Scientist: How does a small helical protein grip a surface made mostly of loops and strands, where aromatic rings lie among polar side chains and exposed backbone? That is the problem at this site on 3-hydroxyacyl-ACP dehydratase from Myroides odoratus.

The target sequence is MNNSFYILDYIPHCYPYRFIDSISEISKSHVIGKCFLSSESFFYKGHFPQSPITPGYIITEIMAQIGVLALGIYLNKENIQKINAAFLTSTNVKFFNISYPNDTITVKSKLIYYKLNTIKCKIEAYNQHELLLCKGVLTGKIK

The starting binder, a 66-residue minibinder, is DLLDRELSPEEIHRFLEEHPNFARKFAEVMGADDDPEELAELFRNIQQSERGRAFLREAFERFEAQ

This is the structural model for those sequences.
Amino acid sequence: MNNSFYILDYIPHCYPYRFIDSISEISKSHVIGKCFLSSESFFYKGHFPQSPITPGYIITEIMAQIGVLALGIYLNKENIQKINAAFLTSTNVKFFNISYPNDTITVKSKLIYYKLNTIKCKIEAYNQHELLLCKGVLTGKIK
Amino acid sequence: DLLDRELSPEEIHRFLEEHPNFARKFAEVMGADDDPEELAELFRNIQQSERGRAFLREAFERFEAQ
């Protein structure tokens, strides 16, 4: 019925830069998805050896892949083969807490608008304890 | 030591003002703007856990080391 697995097949990112594991909800106006941040992830080796934390840019990238890209693919499902590129054009976010190795990040995204190949979303990221990590507005293009 | 206990909001602002290299690199690591109020709020939230305080201690030592 509502099968979101096809969206994952169209995500162009691959290991080790793929930050979307599942989509639990998706509609014309929102998406909820998750990403597990294994302690073996490449960015923990240098960020920081004795007290590893998830870099803020990784959280923003997770928000972009789940909150903008996955929703954009869903909204373009009739023209999915015509999508040549997808990229962020702006990010305006605020961080509230840090993320640690082995966190599961839940991203909740709500569409502000999508027109003229521009998609704009209000996005929030939480850890597995529902602690707010980051929120803001991301804008992308899907060509 | 400074990072053995939770700092008050006034103490956090003073700490960030007295250690501008730490504040700048802390903002970079977190992906945050170099806004004093945002950095202080983030610092305050991080320090509420033992794990967060350990990170702040290591970050301070690394950012202020020679």

Colleague: All the structures and binding outcomes here are model predictions, not measurements. Binder helix 2 meets target H47, F48, G56 and I98, helix 3 runs along target residues 94 to 98, and helix 4 reaches from target F48 to Y100.

Scientist: Each round makes replacements in the template, the best binder so far. Is the first, V29F+F60L, bad news for binding?

Colleague: No, it's predicted to be good news, and this becomes the template. In helix 2, V29 touches target H47 and F48. F29 touches H47 and I53 and keeps the backbone hydrogen bond to target G56, while binder A59 now meets F48. The ring may fill this space better, but F60L could contribute, although position 60 has no steady target contact before or after.

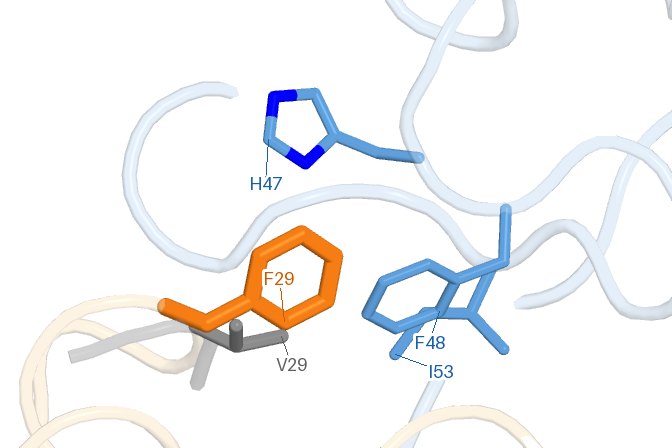
V29F beside target H47, F48 and I53, with the old side chain gray, the new one orange and the target's residues blue. Only one of the repeated predictions is pictured each time, with dashes for its possible hydrogen bonds; only those that persist from model to model count as bonds in the text.

Scientist: True or false: with F29V+M30F+E38Q, the binder no longer binds as well as the template.

Colleague: True, it's predicted to bind less well, and the model cannot place it reliably. The replacements remove the F29 ring, stiffen the flexible M30 against target I98, and neutralize E38 beside the positive target K94. Any of these could be responsible.

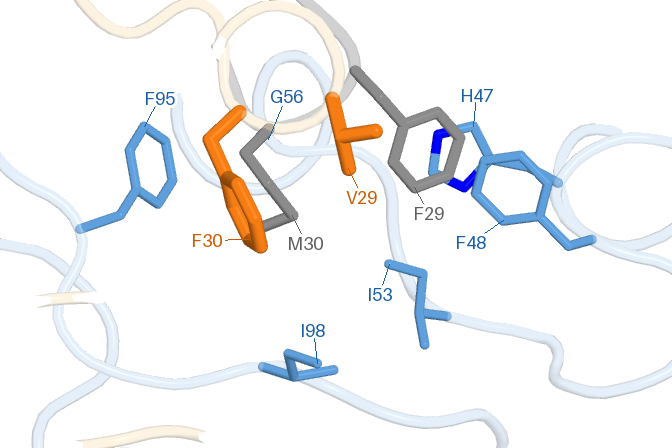
F29V and M30F with target H47, F48, I53, G56, F95 and I98.

Scientist: Does F63K sacrifice binding strength?

Colleague: Yes, predicted strength falls. F63, in helix 4, rests against target F48. With lysine the binding position becomes uncertain, plausibly because a charged tip is a poor substitute at a hydrophobic contact.

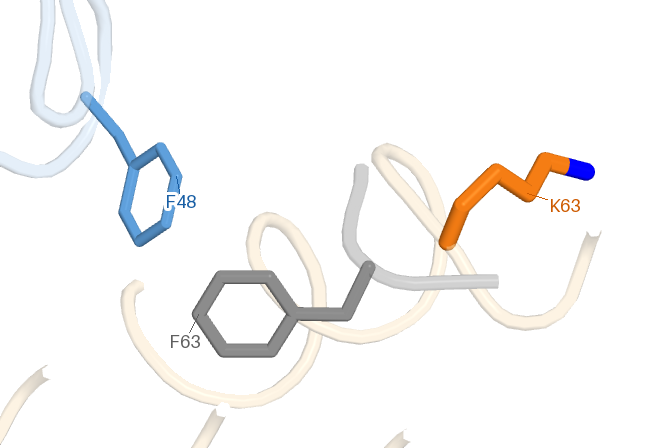
F63K near target F48, with the variant laid onto the earlier design's pose.

Scientist: Is F63L bad news, then?

Colleague: No, neither good nor bad in the predictions, so the template stays. Leucine keeps the contact with target F48. Taken with the lysine result, this suggests that position 63 needs hydrophobic character but not necessarily a ring.

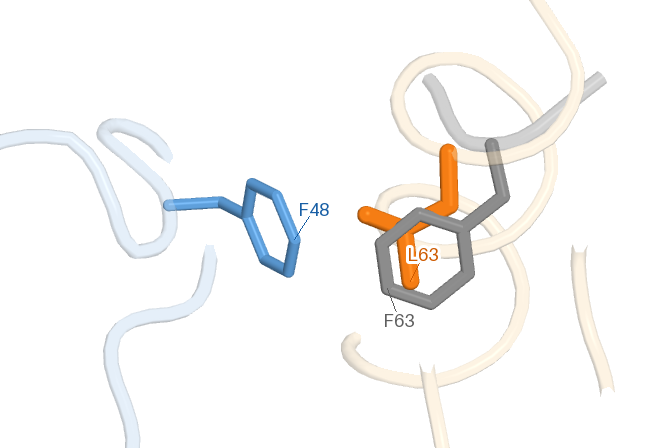
F63L beside target F48.

Scientist: True or false: E58F leaves the binder weaker than the template.

Colleague: True, it's modelled as weaker, with no dependable docking. E58, in helix 4, lies against target F48, Q50 and S51 and hydrogen-bonds to S51, including its backbone. A phenylalanine side chain cannot make those bonds, which probably explains the loss.

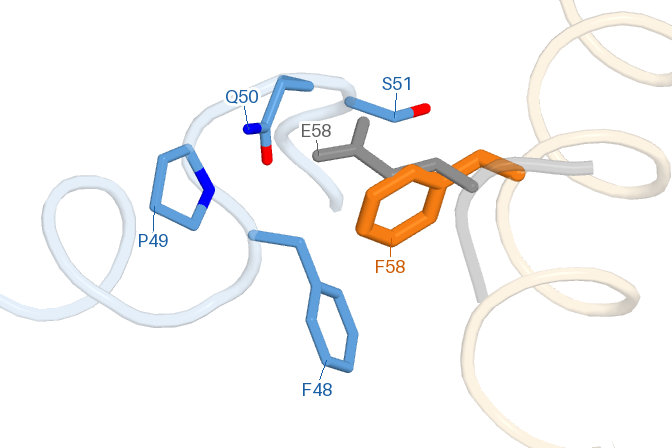
E58F with target F48, P49, Q50 and S51.

Scientist: Does A32P+L42V+A59F sacrifice strength?

Colleague: Yes, predicted strength is sacrificed, and the arrangement is unresolved. In the template, loop residue A32 grazes target F95, L42 in helix 3 covers target F95, F96 and N97, and A59 in helix 4 meets target F48. Proline could constrain the loop, valine shorten the reach, or phenylalanine crowd the interface. This round cannot separate them.

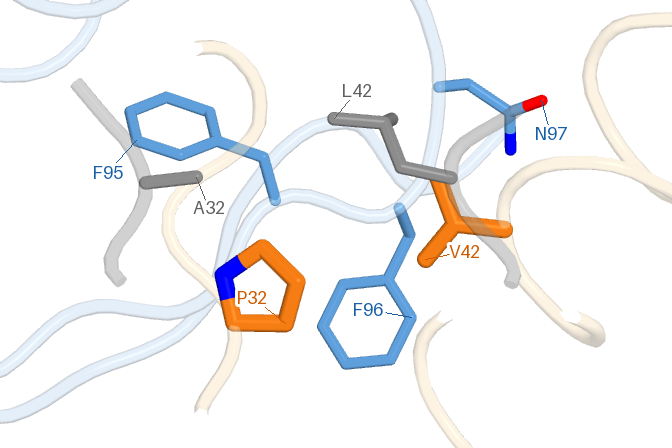
L42V and A32P with target F95, F96 and N97.

Scientist: Is I46V bad news for binding?

Colleague: No, the prediction improves, and V46 is carried forward. This helix 3 residue loses a methyl group but still touches target I98, while binder F29 gains contact with target P55. The smaller side chain may let the binder settle more snugly.

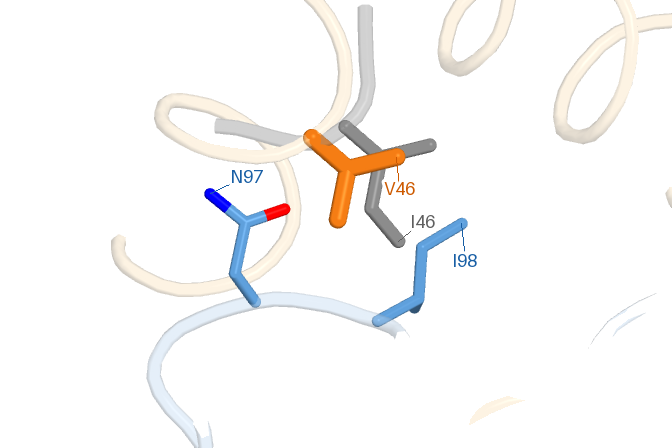
I46V beside target N97 and I98.

Scientist: True or false: with A54R+F55L, the binder falls short of the template.

Colleague: True, predicted binding is far worse, with no trustworthy placement. In helix 4, A54 only brushes target S51, whereas F55 contacts the hydrophobic target residues F48, I53 and I98. Leucine may not span that group, or arginine may be too bulky at 54.

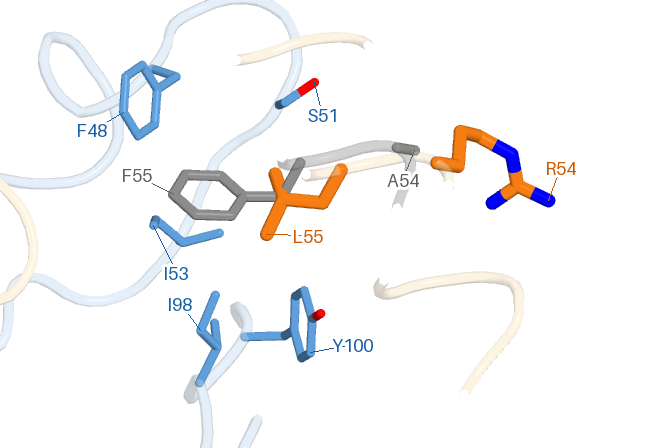
F55L and A54R with target F48, S51, I53, I98 and Y100.

Scientist: Does R51S sacrifice strength?

Colleague: Yes, a great deal of predicted strength, and the docking becomes uncertain. Binder R51, in helix 4, lies against target Y100. Arginine's long chain and flat, positive end suit an aromatic ring, and serine offers neither.

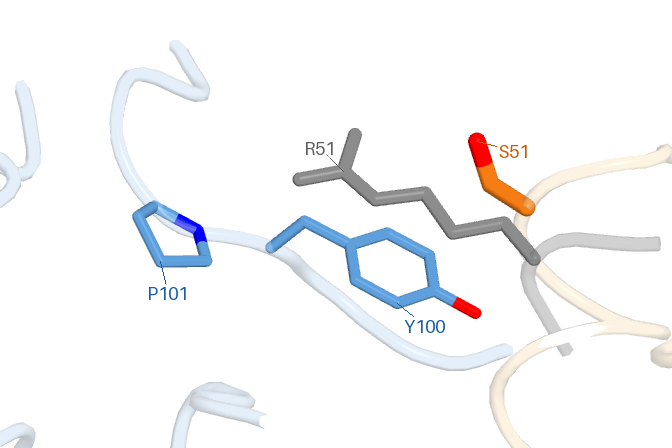
R51S beside target Y100 and P101.

Scientist: Is M30F+A32W+F55Q bad news?

Colleague: Yes, very bad news in the model, which finds no reliable arrangement. In the template, M30 contacts target G56, F95 and I98, and A32 now rests on F95, so large rings could crowd both spots. Glutamine at 55 would bring a polar group to target F48, I53 and I98. Both rounds that replace F55 fare far worse, but neither isolates it.

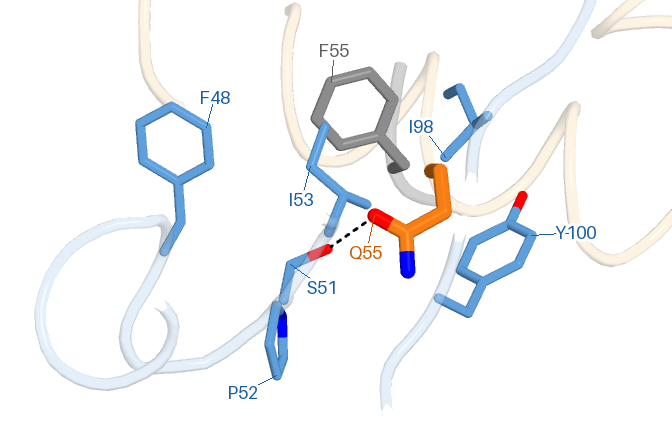
F55Q with target F48, S51, P52, I53, I98 and Y100.

Scientist: True or false: A32I weakens binding relative to the template.

Colleague: False; it's predicted to bind better and becomes the template. Oddly, isoleucine only skims target F95, where alanine makes fuller contact. However, binder E38 gains a hydrogen bond to the F95 backbone. I infer an indirect benefit, perhaps from a shift in the binder's loop and the neighbouring helix 3.

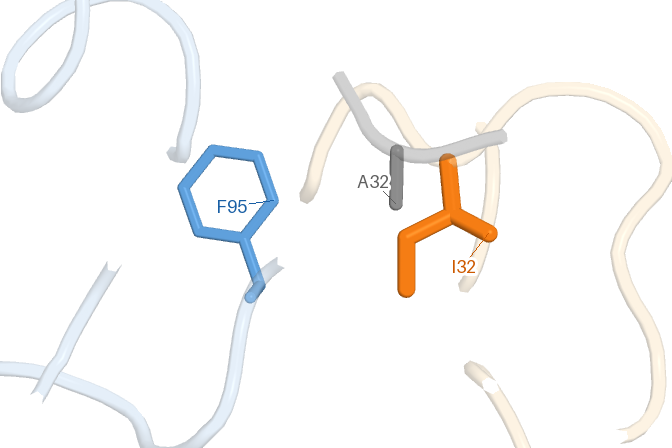
A32I beside target F95.

Scientist: Does L42K sacrifice strength?

Colleague: Yes, the predicted loss is large, and the binder has no well-defined position. L42 sits against target F96 and N97. Lysine would put a charge where leucine provides a compact nonpolar surface, which is probably costly.

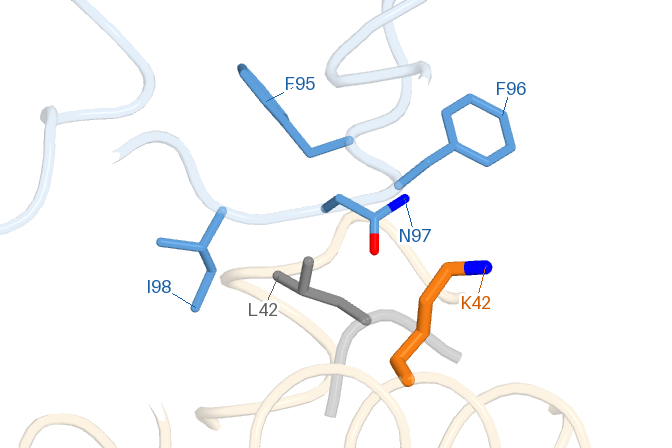
L42K with target F95, F96, N97 and I98.

Scientist: Is E17R+E61R+R62T bad news?

Colleague: No, it's good news for predicted binding, and all three enter the template. Position 17, in helix 1, has no lasting target contact either way. In helix 4, R61 just reaches target Q50, where E61 has no steady partner. T62 keeps the contact R62 has with target F48 but gives up P49. These contacts don't explain the gain, and no single replacement can take credit.

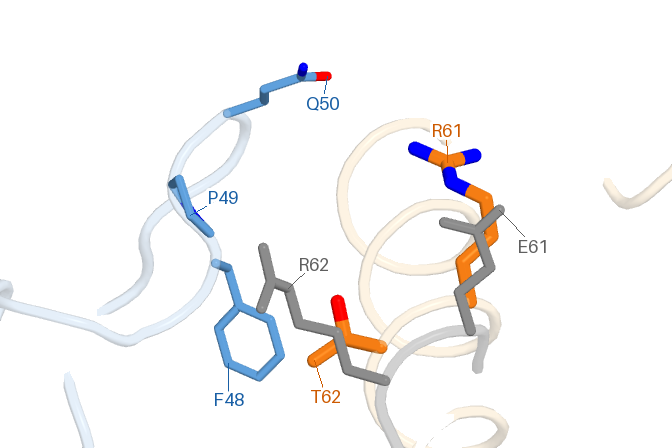
R62T and E61R with target F48, P49 and Q50.

Scientist: True or false: with E6I+N21P+E41T, the binder no longer matches the template.

Colleague: True, it's predicted to bind far less well. Loop position 6 and helix 2 position 21 have no steady target contact before or after. E41, in helix 3, forms a salt bridge with target K94, which neutral threonine cannot keep. Binder E38 also loses its bond to the target F95 backbone and A59 leaves target F48, while I32 and L42 settle against F95. The lost salt bridge is a suspect, though this round alone cannot establish that.

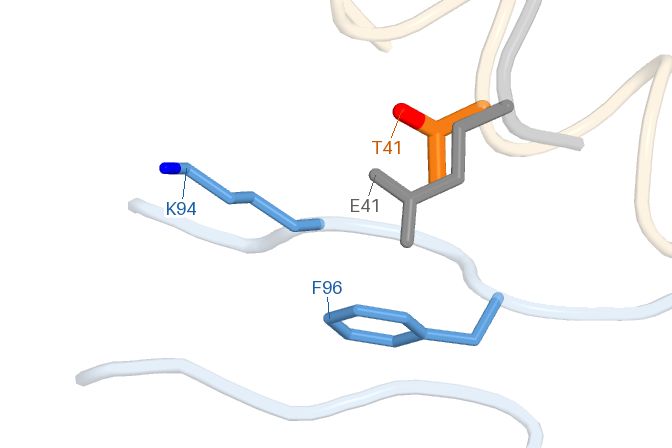
E41T with target K94 and F96.

Scientist: Does R51A sacrifice strength?

Colleague: Yes, predicted strength drops sharply, even though alanine still touches target Y100. The same shifts appear at binder positions 32, 38, 42 and 59 as in the previous round. Since serine and alanine both fare far worse, touching Y100 seems insufficient, and arginine's length, charge or both probably matter.

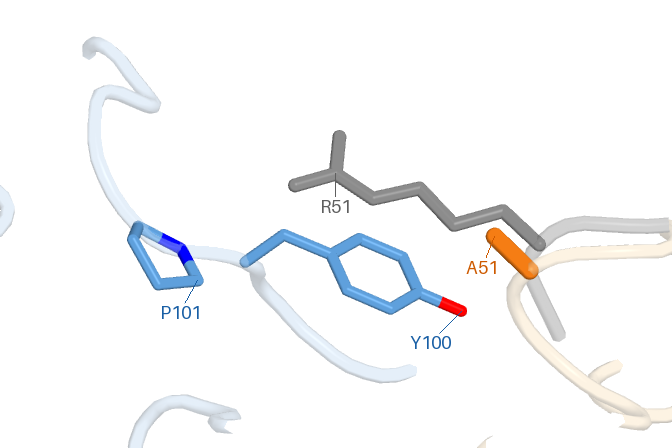
R51A beside target Y100 and P101.

Scientist: Is F29H+M30I+L42E bad news?

Colleague: Yes, predicted binding is far poorer, and no placement is convincing. By now F29 contacts target H47, F48, I53, T54 and P55, a spot that the more polar histidine may suit less. Isoleucine is shorter and more branched than M30, which reaches target F95 and I98. Glutamate puts a charge against target F96 and N97, echoing L42K, but the blame cannot be divided.

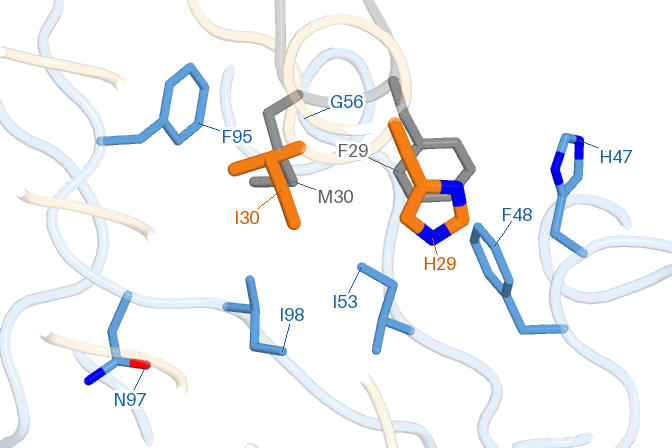
F29H and M30I with target H47, F48, I53, G56, F95, N97 and I98, the variant laid onto the earlier design's pose.

Scientist: True or false: E6I+N21P binds less well than the template.

Colleague: True, it's predicted to be weaker. Neither position has a steady target contact, so the effect is presumably indirect, perhaps through proline altering helix 2. Again E38 and A59 lose their contacts with target F95 and F48, while I32 and L42 close in on F95, so those shifts don't require E41T. The loss is larger with E41T included, which supports a role for the salt bridge to target K94.

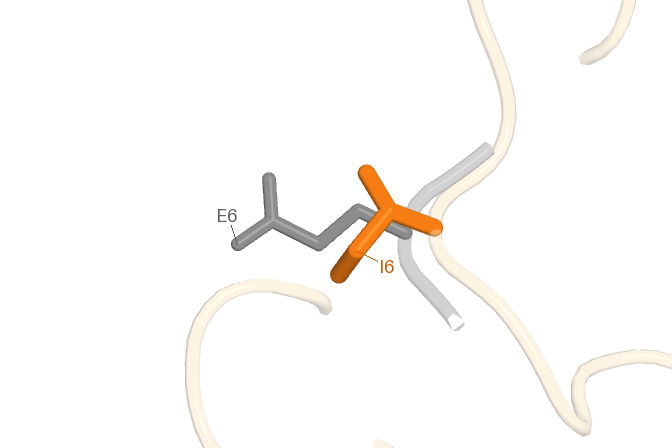
E6I, with no target residue close enough to be drawn.

Scientist: Which design comes out best overall?

Colleague: The template carrying E17R+V29F+A32I+I46V+F60L+E61R+R62T. It is predicted to bind far better than the start, with a confidently modelled interface.

Its sequence is DLLDRELSPEEIHRFLREHPNFARKFAEFMGIDDDPEELAELFRNVQQSERGRAFLREALRTFEAQ

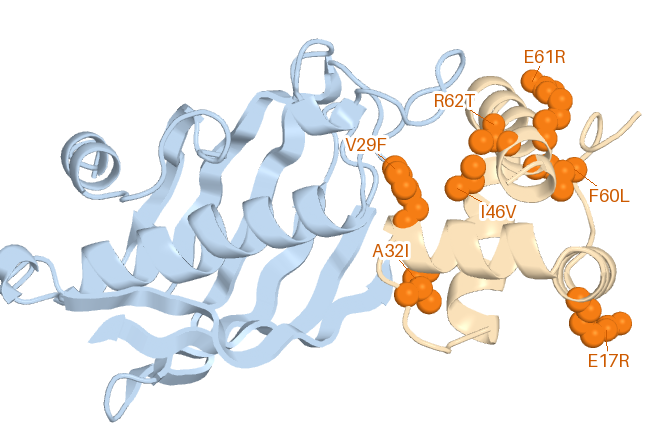
The whole final complex, with the target pale blue, the binder pale orange and the side chains that differ from the start as orange spheres.

Scientist: So what does this target want from a binder?

Colleague: The predictions favor hydrophobic cover for target F48, I53, F95 and I98. Binder F29, M30 and F55 supply much of it, though none is tested alone. Single replacements support phenylalanine or leucine at 63, valine over isoleucine at 46, isoleucine over alanine at 32, and leucine over lysine at 42.

Around that cover, they favor specific partners: binder R51 against target Y100, E58 hydrogen-bonding to target Q50 and S51, and probably E41 pairing with target K94. The best model also has hydrogen bonds from binder F29 to the backbone of target G56, from E38 and N45 to the backbone of target F95 and F96, and from the G52 backbone to target Y100.

They argue against lysine at 42 or 63, small side chains at 51, and phenylalanine in place of E58. They also counsel care away from the interface, where E6I+N21P lowers predicted binding without touching the target.